User: What is the target, and where does the binder sit?

Expert: The target is chicken extracellular fatty acid-binding protein. A 65-residue helical minibinder sits against its strands and neighbouring helix and loops, at a site rich in hydrophobic and basic side chains.

User: The target sequence is: AATVPDRSEVAGKWYIVALASNTDFFLREKGKMKMVMARISFLGEDELEVSYAAPSPKGCRKWETTFKKTSDDGELYYSEEAEKTVEVLDTDYKSYAVIFATRVKDGRTLHMMRLYSRSREVSPTAMAIFRKLARERNYTDEMVAVLPSQEECSVDEV

The starting binder is: MLDLDEIAKIIKEFADYDPLAYQRIDEFLDENASEDIIDELIERFKREGEKKIANMVKEFKESSQ

The two are predicted to dock like this:
Amino acid sequence: AATVPDRSEVAGKWYIVALASNTDFFLREKGKMKMVMARISFLGEDELEVSYAAPSPKGCRKWETTFKKTSDDGELYYSEEAEKTVEVLDTDYKSYAVIFATRVKDGRTLHMMRLYSRSREVSPTAMAIFRKLARERNYTDEMVAVLPSQEECSVDEV
Amino acid sequence: MLDLDEIAKIIKEFADYDPLAYQRIDEFLDENASEDIIDELIERFKREGEKKIANMVKEFKESSQ
Repeated sequence: AATVPDRSEVAGKWYIVALASNTDFFLREKGKMKMVMARISFLGEDELEVSYAAPSPKGCRKWETTFKKTSDDGELYYSEEAEKTVEVLDTDYKSYAVIFATRVKDGRTLHMMRLYSRSREVSPTAMAIFRKLARERNYTDEMVAVLPSQEECSVDEV
Repeated sequence: MLDLDEIAKIIKEFADYDPLAYQRIDEFLDENASEDIIDELIERFKREGEKKIANMVKEFKESSQ
């Protein structure tokens, strides 16, 4: 097997199953946030789209963000629309990915981390990796939320 | 009951935080905003230059259940 999988192997379906953030807003709201389905598609060699879907009182809410790779020697991507840089901190491509995101808006810099999982039942090993990486970036355990699952809505049903 | 300013602030906090919070926008609007408030929110966000947020509220308004 290849020792360094091709980047296209991150394509396809993921669930966002945990977050880390130190903002007051997140600390108030984390108990109400739920797991969201995401799909990664490559639009070209250096461009990808992440599309999201979640239930809404009025049906299925969908949205997307397009990212462009900003470095040849790393896993950094930037979305000009969202003013957001994302970095892949760790992934085995097949079960989990840990993402660090930085956003600058109106002179403010915000940081967060996300745990992506191929399965809605995230492994304890992936969660442990996520918590370790979060602690290294000074997130306390109270700043981490494990997101409960919710009923999926299909992109085909909208 | 929350007024327009409070609702707009909360919607903006959701939208500025993370795509995961976008579902919370719809839930919050459904629970807290009348049709008149929704219309005012759309115009307010347009005026403030928040095109993405304005579109999200417009999409909520235009969705059918």

How is each mutant judged?

Expert: Structures and outcomes alike come from computation, not from an assay. Each mutant is compared with the parent sequence, the best binder so far.

User: Is the E13D, F60Y mutant predicted to strengthen or weaken binding?

Expert: Neither; predicted binding stays about the same, so the parent sequence stands. The shorter Asp13 still touches target Phe25 but loses the salt bridge to target Arg28. Tyr60 meets target Lys58 just as phenylalanine does.

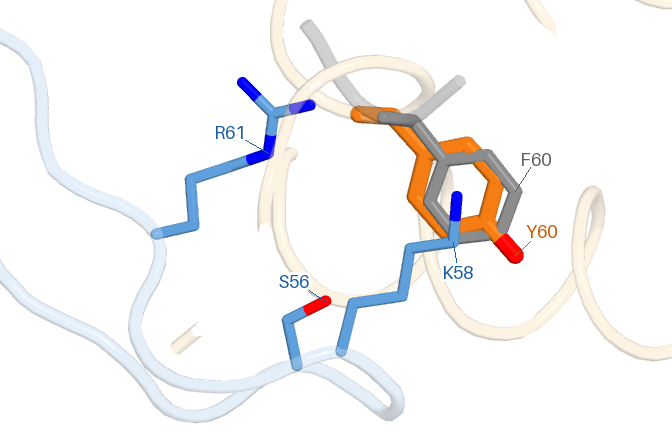
F60Y near target Ser56, Lys58 and Arg61, with the old side chain gray, the new one orange and target residues blue. The close-ups each come from a single predicted structure, whose polar contacts are dashed; a bond that most other predictions lack is treated as absent in the text.

User: Would K61Q with S64E make a stronger or weaker candidate?

Expert: Neither; it is predicted to be equivalent and is not kept. Binder position 61 only grazes target Lys58 either way, and Glu64 makes fuller contact with that lysine to no evident benefit.

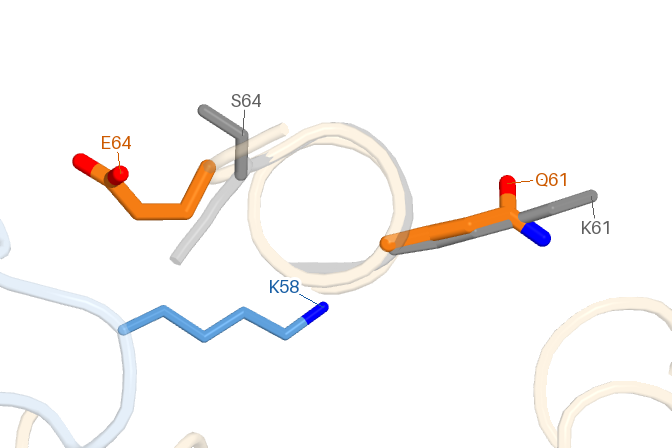
S64E and K61Q beside target Lys58.

User: Gain, loss or no change from E13W, Y17Q, F60E and Q65E?

Expert: A predicted loss. In binder helix 1, Tyr17 touches target Ser21, Phe25, Phe26, Met33 and Met112, whereas Gln17 reaches only Phe25. Uncovering this largely hydrophobic patch may outweigh Glu60's new salt bridge to target Lys58, though no replacement is isolated.

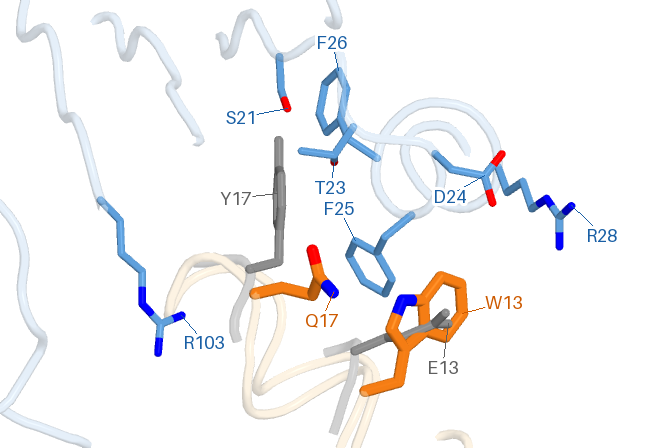
Y17Q and E13W near target Phe25, Phe26 and Arg28.

User: Do D26Q and S63K do anything to binding at all?

Expert: Not really; they are predicted to be neutral and are dropped. In helix 2, Gln26 gives up aspartate's hydrogen bond to target Ser56 and salt bridge to target Arg61, but rests against target Ser56 and Pro57. Lys63 keeps serine's contact with target Lys58.

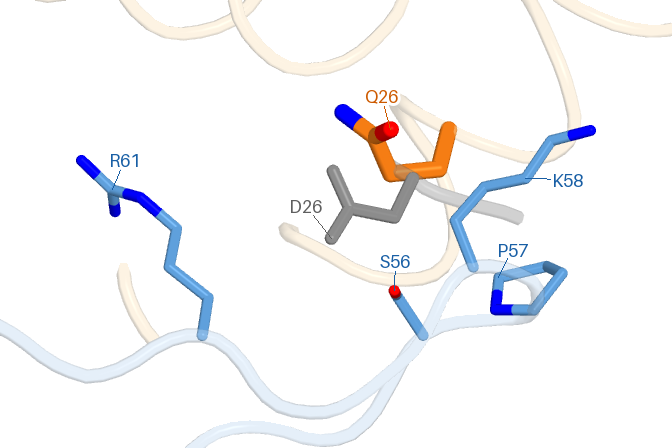
D26Q near target Ser56, Pro57 and Arg61.

User: Are E13L, Q23N and D26Y predicted to strengthen or weaken binding?

Expert: Predicted to weaken it greatly. The mutant cannot be placed reliably, so contacts cannot explain why. In the parent sequence, the replaced residues make polar links to target Arg28, Pro55, Ser56, Arg61 and Gln150.

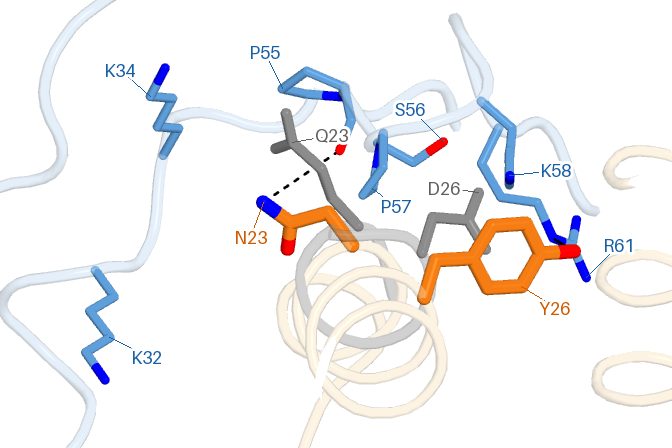
D26Y and Q23N with target Pro55, Ser56 and Arg61.

User: Would F14L, Y17M and D30Y make a stronger or weaker candidate?

Expert: Stronger, by prediction, and this mutant becomes the parent sequence. Leu14 retains target Phe25 and Glu29, and Tyr30 retains target Pro57. Met17 trades target Ser21 and Met112 for Glu29 while still covering Phe25, Phe26 and Met33. Flexible, nonpolar methionine plausibly suits that patch, but the credit belongs to the set.

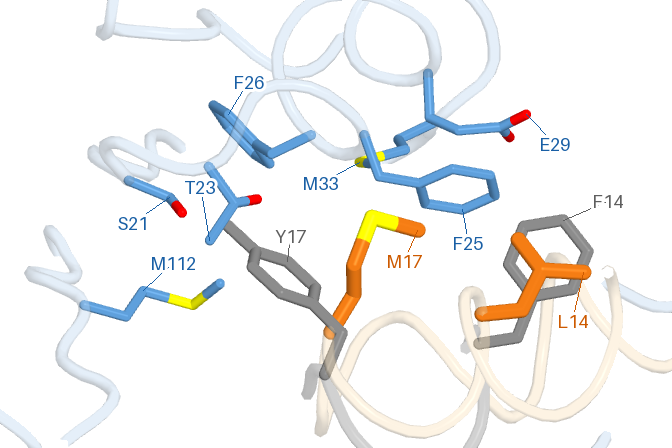
Y17M and F14L near target Phe25, Phe26, Glu29 and Met33.

User: Gain, loss or no change from D16W, Y22Q and D26F?

Expert: A computed loss. Binder Asp16's salt bridges to target Arg103 and Lys105 disappear, as does Asp26's to target Arg61. Trp16 touches more of the target and Gln22 hydrogen-bonds to target Arg61 and Trp63, apparently without making up for the lost charge pairing.

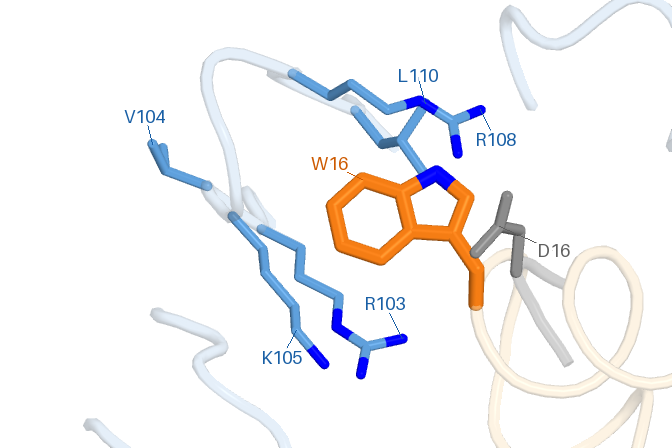
D16W near target Arg103, Lys105, Arg108 and Leu110.

User: Do A21F, K51N, M56L and E59Q affect binding at all?

Expert: Yes, they are predicted to strengthen it, and all join the parent sequence. Ala21 in binder helix 2 has no stable contact, while Phe21 reaches target Phe26, Met33 and Met112. Filling that hydrophobic space is a plausible cause, though not isolated. Asn51 makes no lasting contact, Leu56 keeps a backbone hydrogen bond to target Arg61, and Gln59 swaps a salt bridge to that arginine for a hydrogen bond.

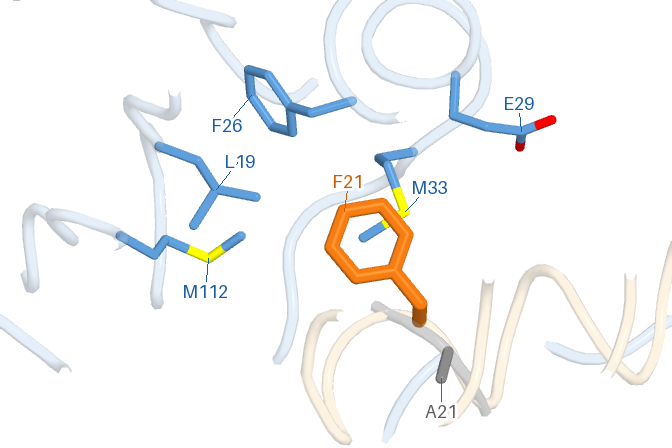
A21F near target Phe26, Met33 and Met112.

User: Is the D26W, S63W mutant predicted to bind more strongly or more weakly?

Expert: Much more weakly, in the prediction. Trp26 lies against target Arg61 and Trp63, losing aspartate's bonds to target Ser56 and Arg61. The binder's new Trp63 also contacts that arginine. Two large rings may be poor substitutes for those polar links.

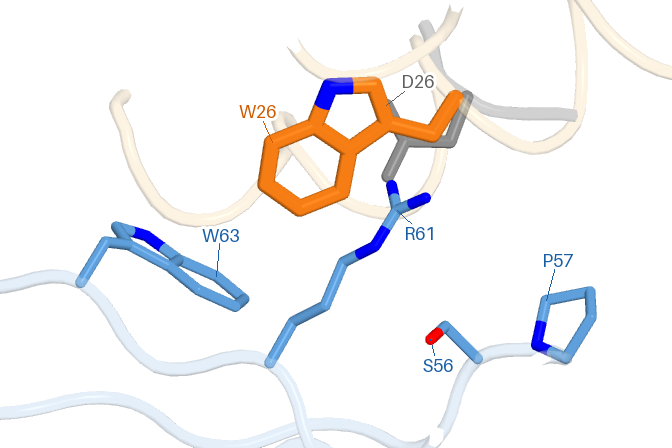
D26W near target Ser56, Arg61 and Trp63.

User: Would D16L, Y22V, R24W and F60D give a stronger or weaker candidate?

Expert: Far weaker, as modelled. Trp24 gains target Phe25 and Met33 but forfeits arginine's salt bridge to target Glu29. Asp60 pairs with target Lys58 in place of phenylalanine's packing and backbone bond. Leu16 and Val22 largely keep their partners, so the cause is hard to assign.

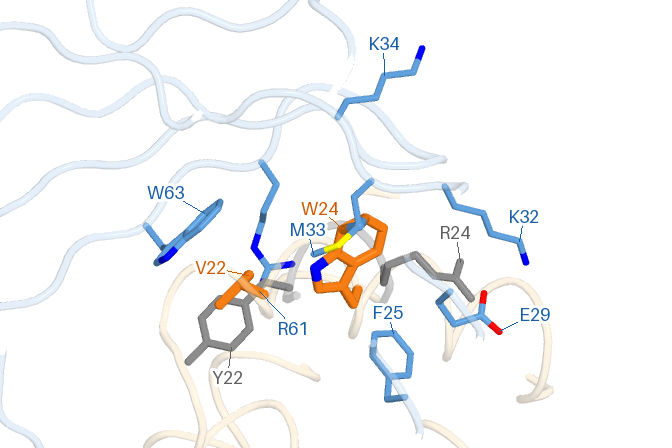
R24W and Y22V near target Glu29, Met33, Arg61 and Trp63.

User: Gain, loss or no change from D16E, D26H, L56E and S64D?

Expert: A large predicted loss. Glu16, Glu56 and Asp64 form salt bridges to target Arg108, Arg61 and Lys58, respectively, but His26 loses target Ser56 and the charge pair with Arg61. Added salt bridges, which compete with water, need not mean a better interface.

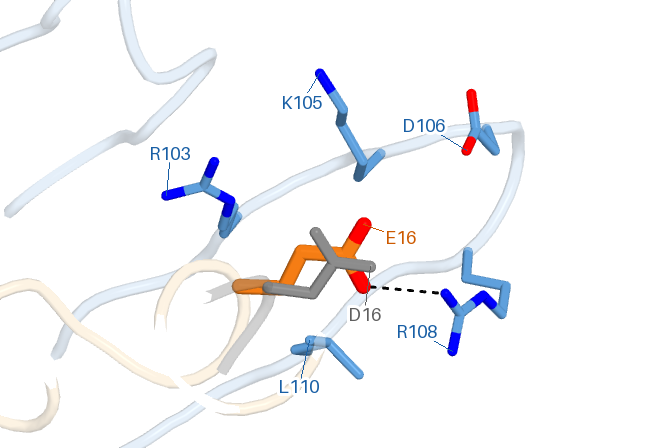
D16E near target Lys105, Asp106 and Arg108.

User: Do D18Y, F21I, Q23V and E27L do anything to binding?

Expert: Yes, they are predicted to weaken it sharply, with no dependable arrangement to explain why. In the parent sequence, Asp18 pairs with target Lys84 and Arg114, Phe21 covers the hydrophobic patch, and Gln23 bonds to the backbone of target Lys34. Any of these could matter.

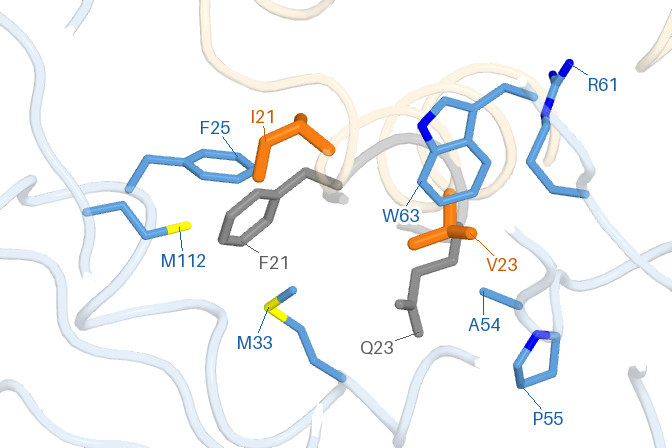
Q23V and F21I with target Met33, Ala54 and Met112.

User: Are P19D and Y30H predicted to strengthen or weaken binding?

Expert: Predicted to strengthen it, and both enter the parent sequence. Pro19, at the start of binder helix 2, simply touches target Trp63. Asp19 adds a hydrogen bond to it and salt bridges to target Lys84 and Arg114. His30 keeps target Pro57 but leaves Lys58. Charge complementarity is the likelier explanation, though the replacements come together.

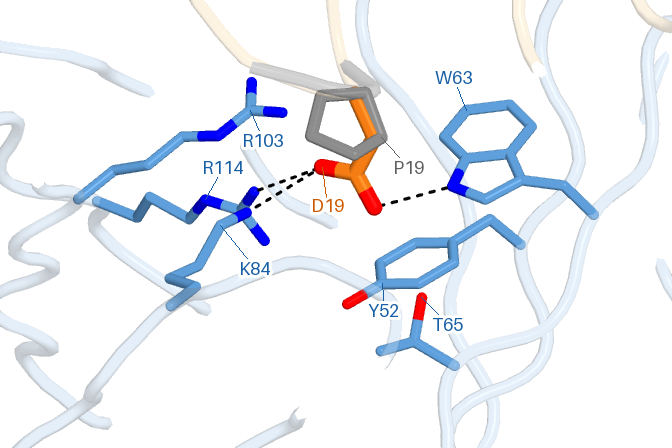
P19D near target Trp63, Lys84 and Arg114.

User: Would M17E, D18L, E27W and Q65Y make a stronger or weaker candidate?

Expert: Much weaker, by prediction. Glu17 loses target Phe26 and Met112, and Leu18 cannot pair with target Lys84 and Arg114. Trp27 and Tyr65 add loop contacts, but putting charge on a hydrophobic patch while removing it from a basic one probably costs more.

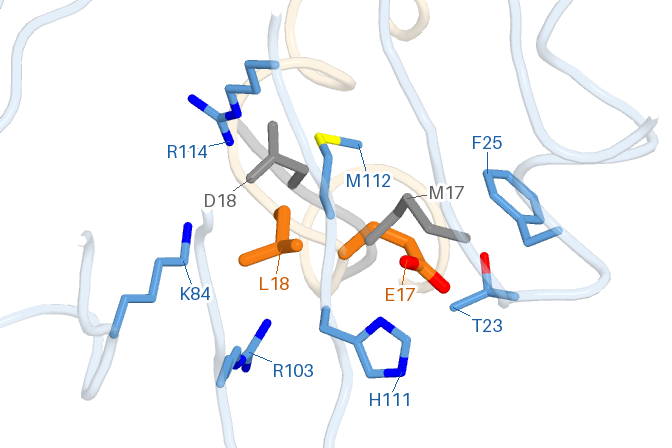
M17E and D18L near target Phe25, Lys84, Met112 and Arg114.

User: Gain, loss or no change from A15L, K52H, K61E and S64Q?

Expert: A modelled loss. His52 in helix 4 loses lysine's salt bridge and hydrogen bond to target Glu81. Leu15 and Glu61 lose backbone hydrogen bonds to target Arg103 and Lys58, respectively. Gln64's added contact with that lysine seems insufficient compensation.

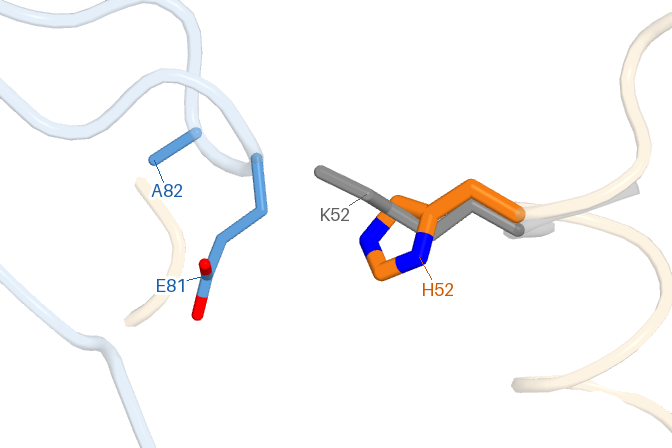
K52H near target Glu81 and Ala82.

User: Do D19E, F21A and L56A change binding at all?

Expert: Yes, predicted binding falls steeply. Glu19 retains the salt bridges, though its hydrogen bond moves from target Trp63 to Tyr52, and Ala56 keeps its backbone bond. Ala21 loses target Phe26 and Met112 and hardly reaches Met33, making the missing ring the leading suspect.

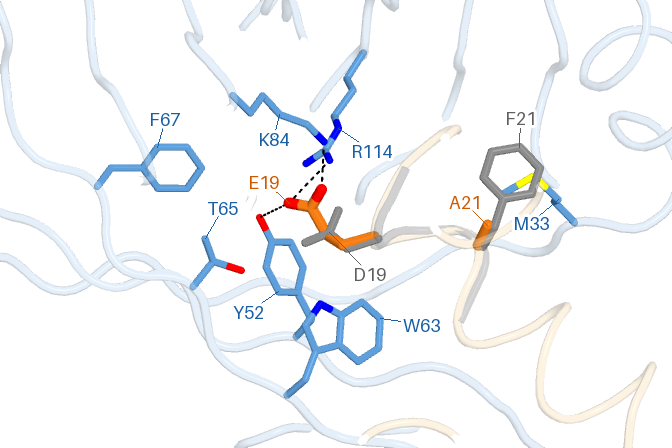
D19E and F21A near target Met33, Tyr52, Trp63 and Lys84.

User: Are L14V, M17R, F21W and K61F predicted to strengthen or weaken binding?

Expert: Predicted to weaken it greatly. Val14 and Arg17 contact only target Phe25, Trp21 shifts from target Met112 toward Phe25 and Glu29, and Phe61 loses the backbone bond to target Lys58. The hydrophobic patch may tolerate the charge or the larger ring poorly.

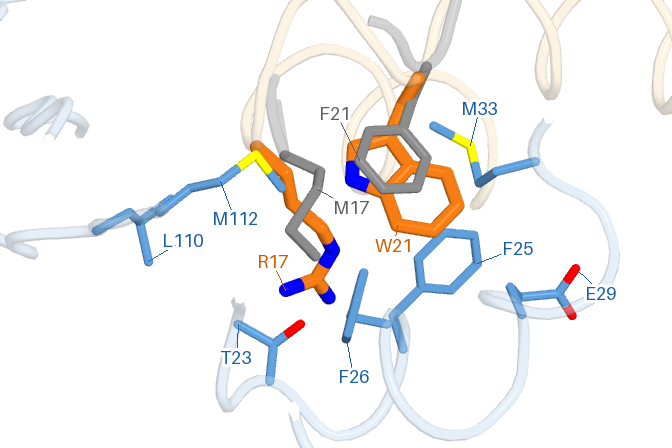
F21W and M17R near target Phe25, Phe26, Met33 and Met112.

User: Would H30Y, Q59E and S63Q give a stronger or weaker candidate?

Expert: Neither; it is computed to be equivalent, and the parent sequence stays. Tyr30 adds target Lys58, Glu59 regains the salt bridge to target Arg61, and Gln63 hydrogen-bonds to target Ser56. Restoring Tyr30 without evident cost hints that Asp19 drives the earlier gain.

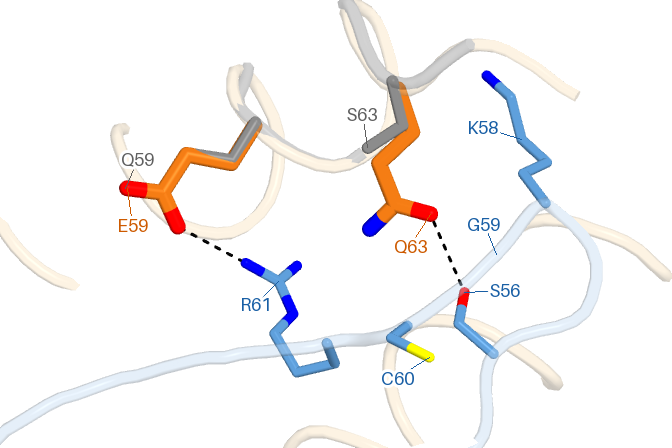
S63Q and Q59E near target Ser56, Lys58 and Arg61.

User: Gain, loss or no change from L14N and F21L?

Expert: A predicted loss. Asn14 loses target Glu29, Leu21 holds only target Met33, and binder Met17 slips off target Phe25 and Phe26. These binder positions appear to work as a cluster.

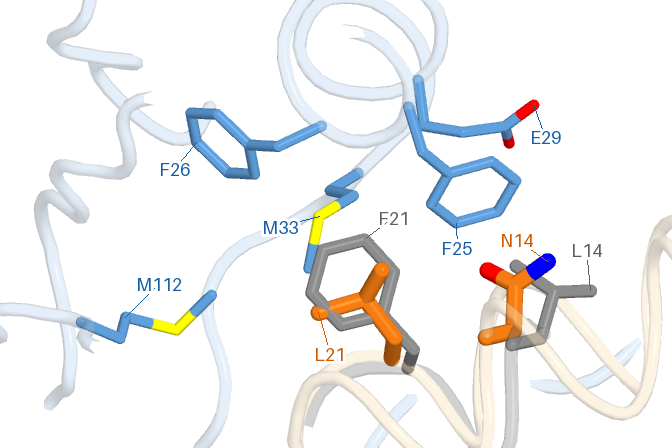
F21L and L14N near target Phe25, Phe26, Glu29 and Met33.

User: Which design is best overall?

Expert: The one carrying F14L, Y17M, P19D, A21F, D30H, K51N, M56L and E59Q. It is predicted to bind far better than the start, with a confidently modelled interface.

Its sequence is: MLDLDEIAKIIKELADMDDLFYQRIDEFLHENASEDIIDELIERFKREGENKIANLVKQFKESSQ

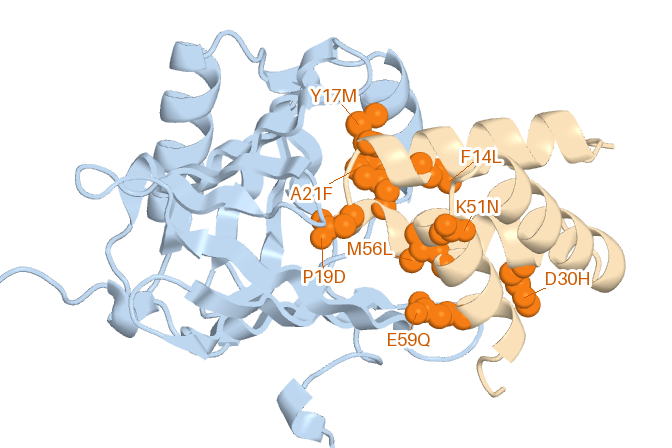
The final complex, with the target pale blue, the binder pale orange and side chains that differ from the start as orange spheres.

User: What does this target want from a binder?

Expert: The predictions favor a hydrophobic cluster beside an acidic pair, though every mutant combines replacements, so single-position preferences are inferences. Binder Leu14, Met17 and Phe21 together cover target Phe25, Phe26, Met33 and Met112, while the unvaried binder Leu20 sits against the strands. Binder Asp18 and Asp19 pair with target Lys84 and Arg114.

Around them, the favored design keeps polar links from binder Asp16, Gln23, Arg24, Asp26 and Lys52 to target Lys105, Lys34, Glu29, Arg61 and Glu81, respectively. Binder position 26 tolerates glutamine, but every mutant with a ring there fares worse. The predictions also discourage glutamine or charge at binder position 17, and replacing binder Asp18, Phe21 or Gln23. Extra contacts from the binder's C-terminal tail bring no evident gain.